# Tuning a minibinder against a peptidyl-prolyl isomerase

The target is a peptidyl-prolyl cis-trans isomerase from Bacteroidota: MTESGSGLRYMIYEEGNGLTAKKGILATINYSIKVITGDIVYSSRQDGPLTFIVGKGEVISGLEEGILLLNVGDKAKFIIPSHLAYGLVGDGNLIPAKTTLIYDIELLNLKQPN

The starting design is an 85-residue minibinder: MRRWLAGLSPEMREAVREGAGFTGPPPPSYRMPARRIERHLLKVIAVASDPDLSPAERDHLYHAIRMVYGALLAAEAEEEAEEQQ

The site consists mainly of two target loops, K56 to I60 and S82 to N93, along with strand residues such as Y31, Y42 and L50. It offers aromatic rings, aliphatic side chains, acidic groups and exposed backbone.

All structures and changes in binding described here are computed, and none is confirmed by measurement. Mutations always refer to the binder, and each variant is compared with its parent, the best design so far.

## 1. F22H, M32T

Binder F22 rests against target E58, and binder M32 against target N93. Do these loop mutations sacrifice binding strength?

Result: Yes, predicted strength falls sharply. The variant cannot be placed reliably on the target. Both side chains become more polar, which may weaken the loop's packing.

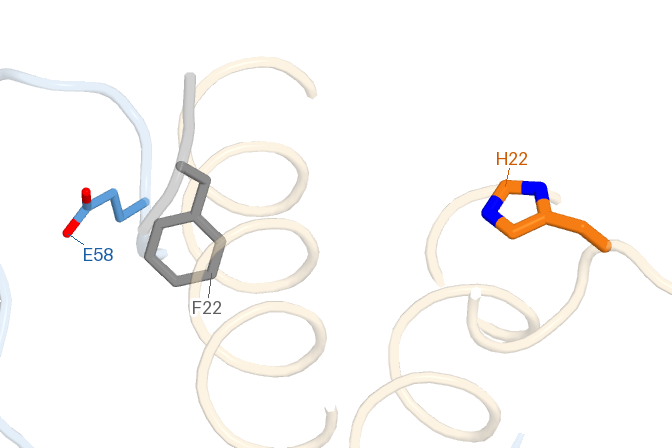
F22H near target E58, with the old side chain gray, the new one orange and the target blue. Throughout, dashed lines are the polar contacts of just the one model drawn; the text follows the consensus of the predictions, so the two can differ.

## 2. P27N, H40Y, H60L

Binder loop residue P27 grazes target L50 and E58. From the binder's helices, H40 hydrogen-bonds to the target backbone at G90 and G92, and H60 does so at H83 and G87. Is binding preserved?

Result: No, predicted binding is greatly reduced, and no dependable complex emerges. Lost backbone bonds are a plausible cause, since leucine's side chain cannot make them and tyrosine has a different reach.

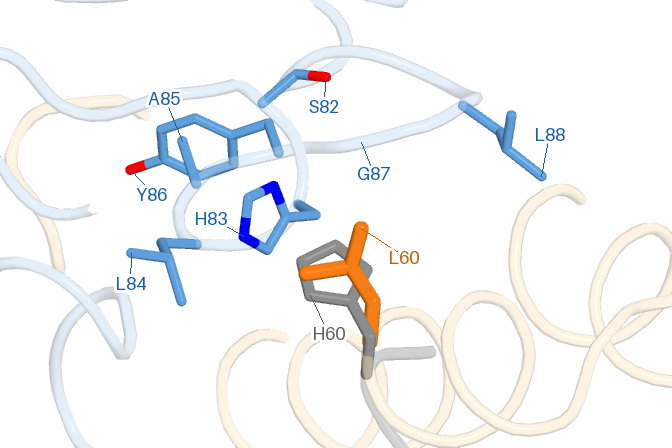
H60L beside target S82 to L88.

## 3. F22D, Y30S, H63R

In the binder, F22 meets target E58, Y30 meets target Y86 and D91, and helical H63 touches target G57 while hydrogen-bonding to the target's V59 backbone. Do these mutations strengthen the hold?

Result: No, modelled binding gets much weaker, with no clear placement. Aspartate may repel target E58, and arginine may be too long to keep the backbone bond.

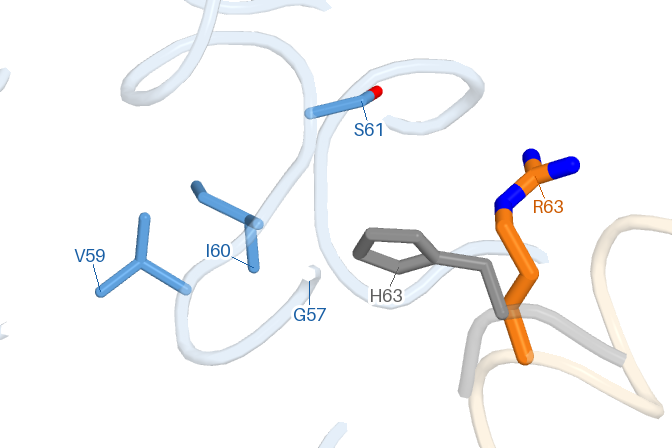
H63R with target G57, V59, I60 and S61.

## 4. F22Y, H40L

Binder F22 contacts target E58, while binder H40 lies against target V89, D91 and G92 and bonds to that loop's backbone. How does this variant compare with the parent?

Result: It is predicted to bind far more weakly. Its position is uncertain, but leucine cannot replace histidine's hydrogen bonds, which may explain part of the loss.

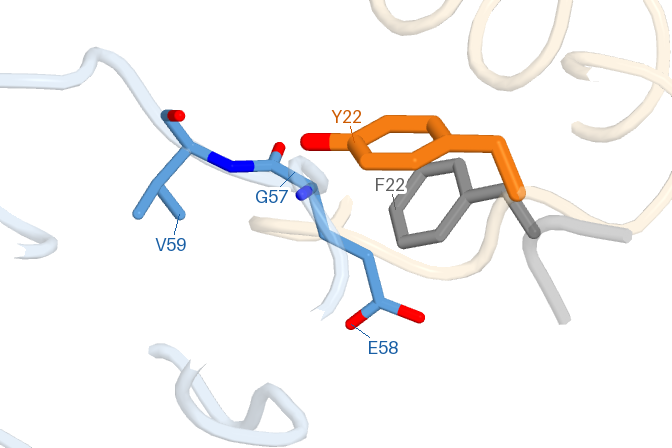
F22Y with target G57, E58 and V59.

## 5. F22Y, P28D, M67S

Binder F22 touches target E58, and binder P28 nestles against target Y31, Y42 and L50. From binder helix 4, M67 covers target E58, V59, I60 and Y86. What is the expected outcome?

Result: Binding is likely to be severely impaired, and no convincing complex forms. Aspartate probably suits the largely nonpolar patch poorly, and the small serine may leave a gap.

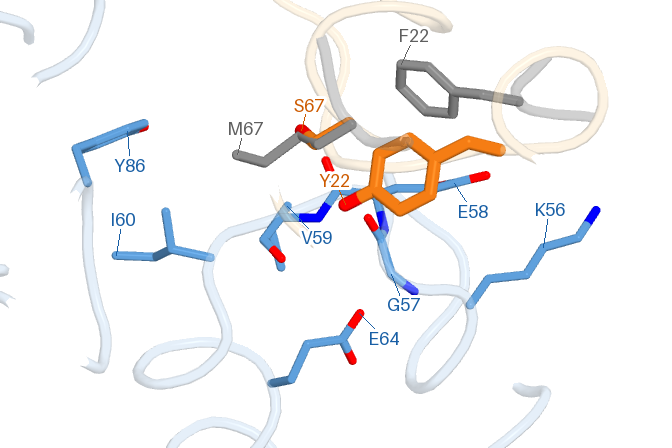
M67S and F22Y with target K56 to I60 and Y86.

## 6. F22K, M32K

Lysines replace two hydrophobic binder loop residues that contact target E58 and N93, respectively. Does this sacrifice binding strength?

Result: Yes, a large loss is predicted, with no settled binding position. Although target E58 is acidic, added positive charge apparently cannot substitute for nonpolar packing.

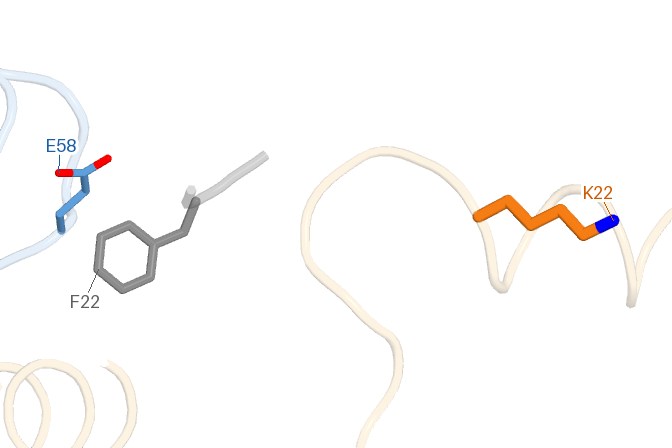
F22K beside target E58.

## 7. Y30W, M32E, K43L

In the binder loop, Y30 leans on target Y86 and D91, and M32 on target N93. From binder helix 3, K43 meets target V89. Is binding preserved?

Result: No, computed binding drops steeply, leaving the interface undefined. Adding glutamate and removing lysine makes the binder more negative, perhaps unfavorably so near target D91.

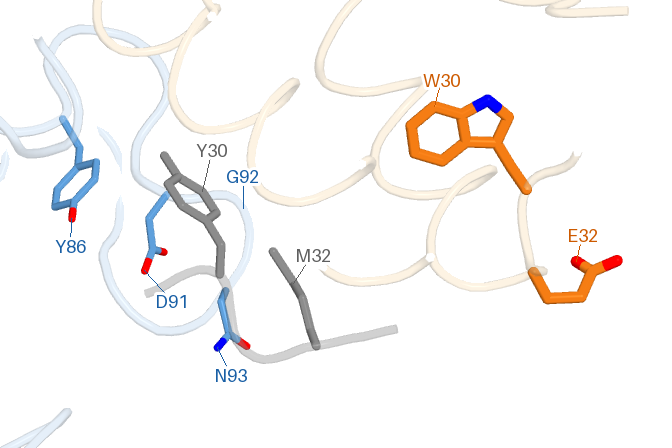
Y30W and M32E with target Y86 and D91 to N93.

## 8. P25Q, S29R

Binder P25 brushes target T51. In the same loop, S29 sits among target Y42, Y86 and D91 and hydrogen-bonds to Y86. Do these mutations strengthen the hold?

Result: No, predicted binding gets weaker. Binder Q25 only skims target L50 and T51, and binder R29 only skims target Y42. Binder R31 gains a salt bridge to target D47, but binder R36 loses its bond to target N93. Arginine may be too large for serine's niche.

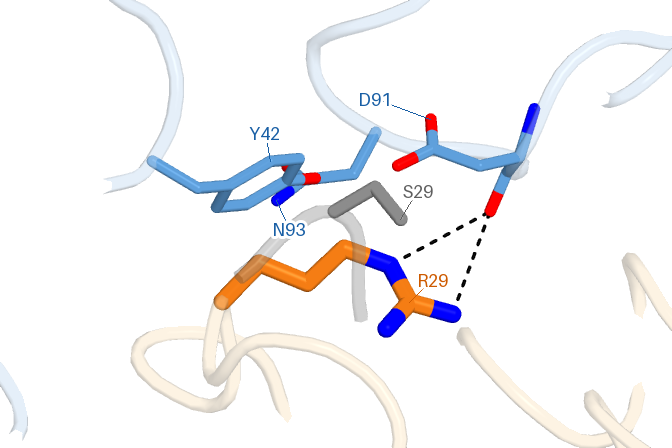
S29R with target Y42, D91 and N93.

## 9. S29K, Y30W

Both binder loop residues contact target Y86 and D91, and S29 also reaches target Y42. How does this variant bind relative to the parent?

Result: It binds far more weakly in the prediction, without a trustworthy placement. Enlarging two neighbors at once may crowd the loop off the target's tyrosines.

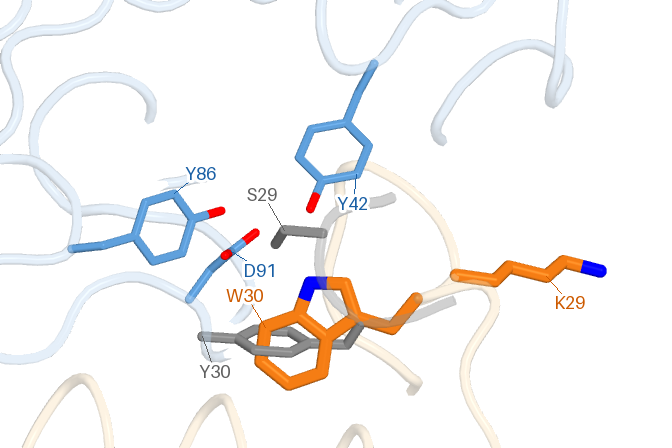
S29K and Y30W with target Y42, Y86 and D91.

## 10. P28E, Y30G, M32K

Along the binder loop, P28 meets target Y31, Y42 and L50, Y30 meets target Y86 and D91, and M32 meets target N93. What outcome is expected?

Result: Binding is expected to be badly impaired, and the complex is unresolved. Glutamate may fit the aromatic patch poorly, while losing proline and adding glycine could loosen the loop.

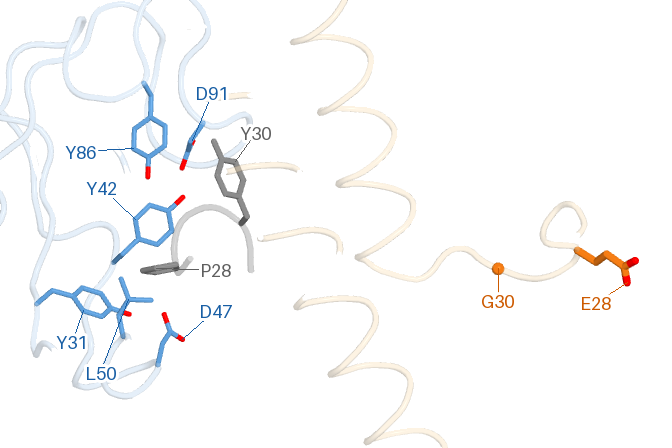
P28E and Y30G with target Y31, Y42, L50, Y86 and D91.

## 11. M32R, L53V

Binder M32 rests on target N93, while binder L53, in another loop, hardly reaches target L88. Do these mutations sacrifice binding strength?

Result: Yes, much of the predicted strength is lost, along with any reliable placement. The parent's modest contacts here do not explain so large an effect.

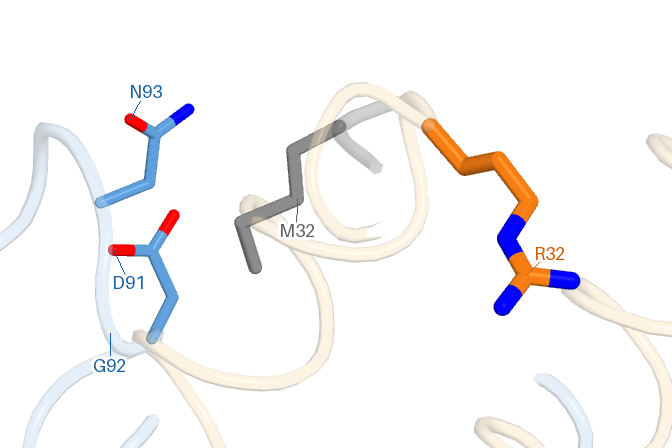
M32R beside target D91, G92 and N93.

## 12. Y30F, R31Q, V44I

In the binder, Y30 contacts target Y86 and D91, R31 contacts target D47, and V44, in helix 3, contacts target V89. Is binding preserved?

Result: No, modelled binding is reduced. Binder F30 keeps target Y86 but loses D91, and binder Q31 scarcely reaches target D47. Binder I44 still meets target V89, but binder K43 no longer does. These small losses may add up.

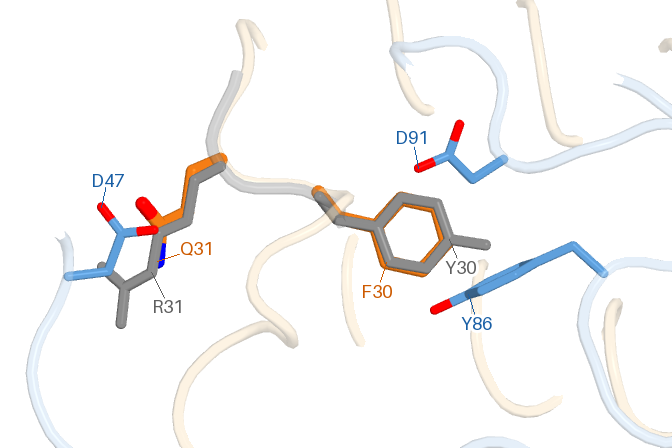
Y30F and R31Q with target D47, Y86 and D91.

## 13. F22H, V44F

Binder F22 lies against target E58, and binder V44 against target V89. Do these mutations strengthen the hold?

Result: No, predicted binding gets far weaker, with no credible arrangement. Histidine may be too polar for position 22, or phenylalanine too bulky for 44. Their effects cannot be separated here.

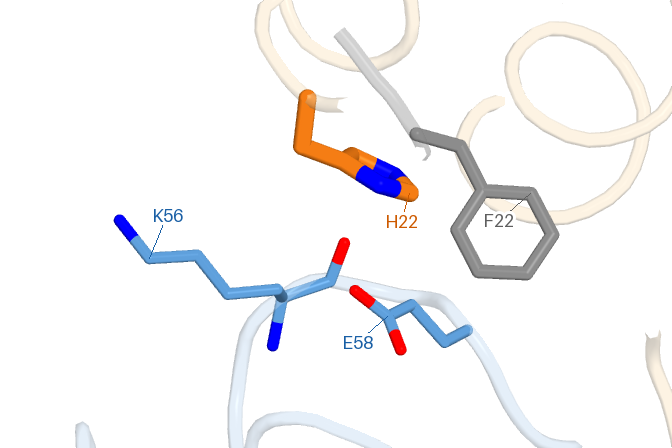
F22H with target K56 and E58.

## 14. G21R, T23S

Binder G21, ending helix 2, lightly touches target K56, and binder loop residue T23 grazes target E58. How does this variant compare with the parent?

Result: It is predicted to bind more tightly and becomes the parent. Binder S23 contacts target F52 and hydrogen-bonds to target E58 through both backbone and side chain, while binder R21 only brushes E58. Binder S29 gains a bond to target D91, although some loop packing is lost. The new hydrogen bonds may drive the gain, but neither mutation is tested alone.

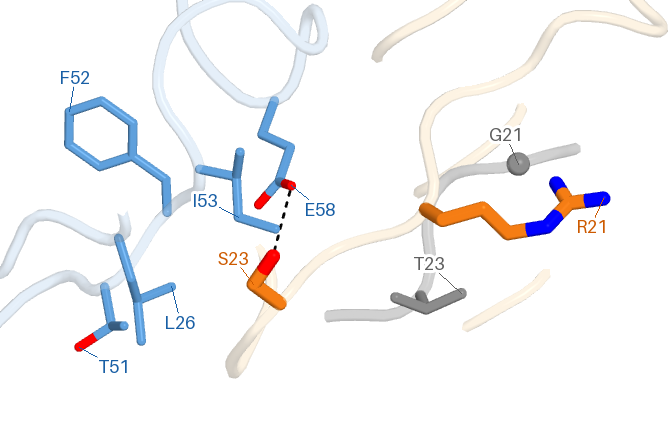
T23S and G21R with target T51, F52, I53 and E58.

## 15. A20H, V44F, M67W

On the binder's helices, A20 skims target K56 to E58, V44 meets target V89, and M67 lies across target E58 to I60. What is the expected outcome?

Result: Severe impairment is expected, and the binder has no clear position. All three side chains grow and may together hold the helices away from the target.

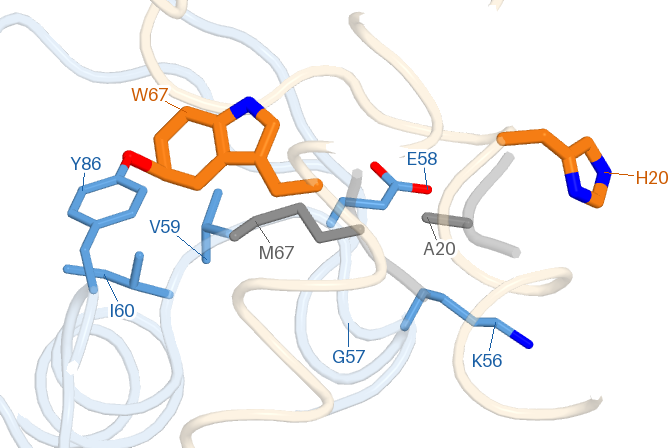
M67W and A20H with target K56 to I60 and Y86.

## 16. S29A, K43Q

Binder S29 now hydrogen-bonds to target Y86 and D91, and binder K43 flanks target V89. Do these mutations sacrifice binding strength?

Result: Yes, computed strength falls greatly. Binder A29 fits against target Y42 and D91 without serine's bonds, and binder Q43 still meets target V89. The contacts do not settle the cause, though losing lysine's charge near an acidic target loop could matter.

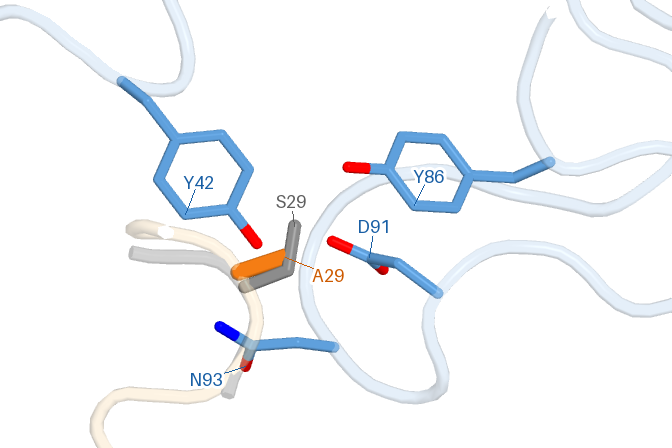
S29A with target Y42, Y86, D91 and N93.

## 17. S29A, H60N, A64I

Binder S29 bonds to target Y86 and D91. In binder helix 4, A64 has no steady target contact, and H60 bonds to the target backbone at H83 and G87. Is binding preserved?

Result: It is preserved and greatly improved in the prediction, so all three mutations carry forward. Binder I64 reaches target Y86, binder N60 bonds to the target backbone at H83 and A85, and binder A29 meets target Y42 and D91. Binder E57 also gains contact with target L88.

Isoleucine plausibly fills empty space beside an aromatic ring while asparagine maintains backbone bonding. Since variant 16 shares S29A, the contrast points to the accompanying mutations.

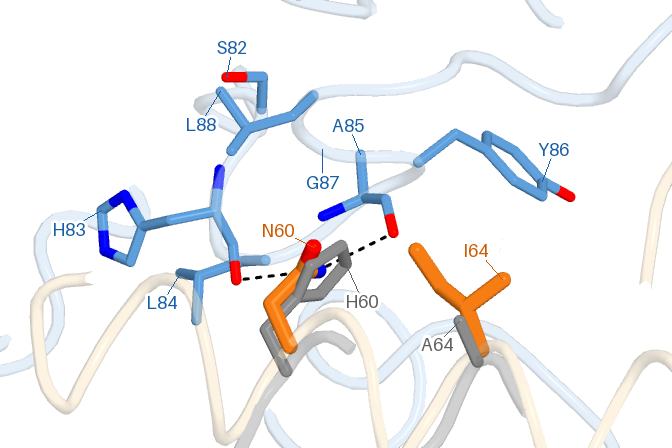
H60N and A64I beside target S82 to L88.

## 18. F22L, Y30L, I37L

Binder F22 contacts target E58, and binder Y30 contacts target Y86. I37, in binder helix 3, makes no lasting target contact. Do these mutations strengthen the hold?

Result: Yes, predicted binding strengthens, and this becomes the parent. Binder L22 spreads across target K56, G57 and E58, binder L30 only grazes target Y86 and D91, and binder L37 stays off the interface. Binder S23 loses its target F52 contact and side-chain bond to E58, but the binder's G24 backbone now bonds to that glutamate. Leucine at 22 may follow the target loop better than a flat ring, though its contribution is not isolated.

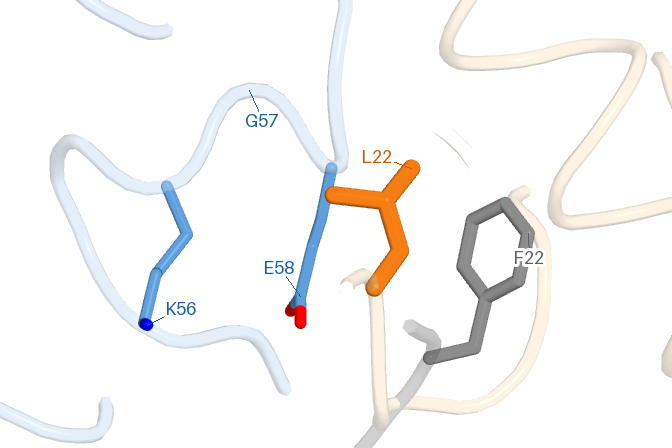
F22L with target K56, G57 and E58.

## 19. P27S, V44F

Binder P27 lightly touches target L50, E58 and Y86, and binder V44 rests against target V89. How does this variant compare with the parent?

Result: It is predicted to bind more weakly. Binder S27 remains peripheral, and binder F44 keeps target V89. Binder H40 and N60 gain hydrogen bonds, but binder V47 and E57 lose target V89 and L88, respectively, and binder R36 loses its bond to target N93. The larger ring may displace its neighbors.

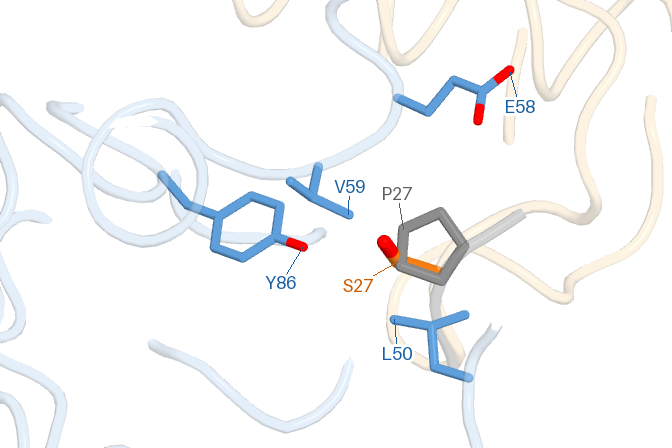
P27S with target L50, E58, V59 and Y86.

## What this target wants

The best design is variant 18: MRRWLAGLSPEMREAVREGARLSGPPPPALRMPARRLERHLLKVIAVASDPDLSPAERDNLYHIIRMVYGALLAAEAEEEAEEQQ

It carries G21R, F22L, T23S, S29A, Y30L, I37L, H60N and A64I, and is predicted to bind far better than the starting design, with a confidently modelled interface.

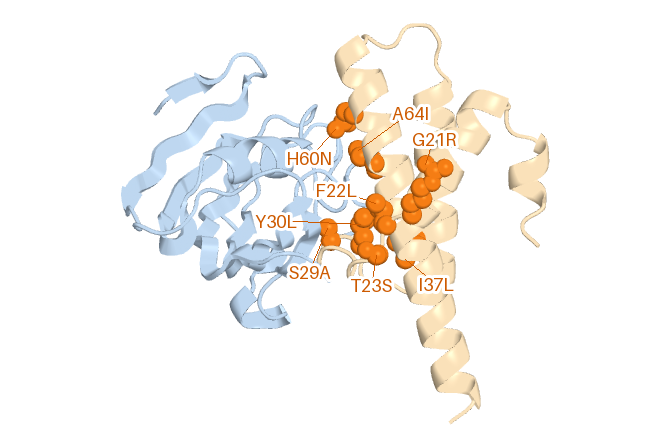
The final complex, with the target pale blue, the binder pale orange and side chains that differ from the start as orange spheres.

The predictions favor polar side chains that reach the target's exposed backbone. In the binder, R36 bonds to target G92, H40 to target G90, N60 to target H83 and A85, and H63 to target V59.

Around these bonds, they favor nonpolar side chains of moderate size. Binder L22 and M67 cover the target's K56 to I60 loop, binder I64 meets target Y86, and binder V44 and V47 join K43 around target V89. Compact residues suit the target's tyrosines, with binder P28 against target Y31 and Y42 and binder A29 against target Y42 and Y86.

Because every variant combines mutations, lessons about single binder positions remain inferences. The predictions disfavor variants with more polar residues at 22 or 32, acids at 28, long basic side chains at 29 or larger residues at 44. They also favor keeping a hydrogen-bonding side chain at 60 and leaving H40, K43, H63 and M67 in place.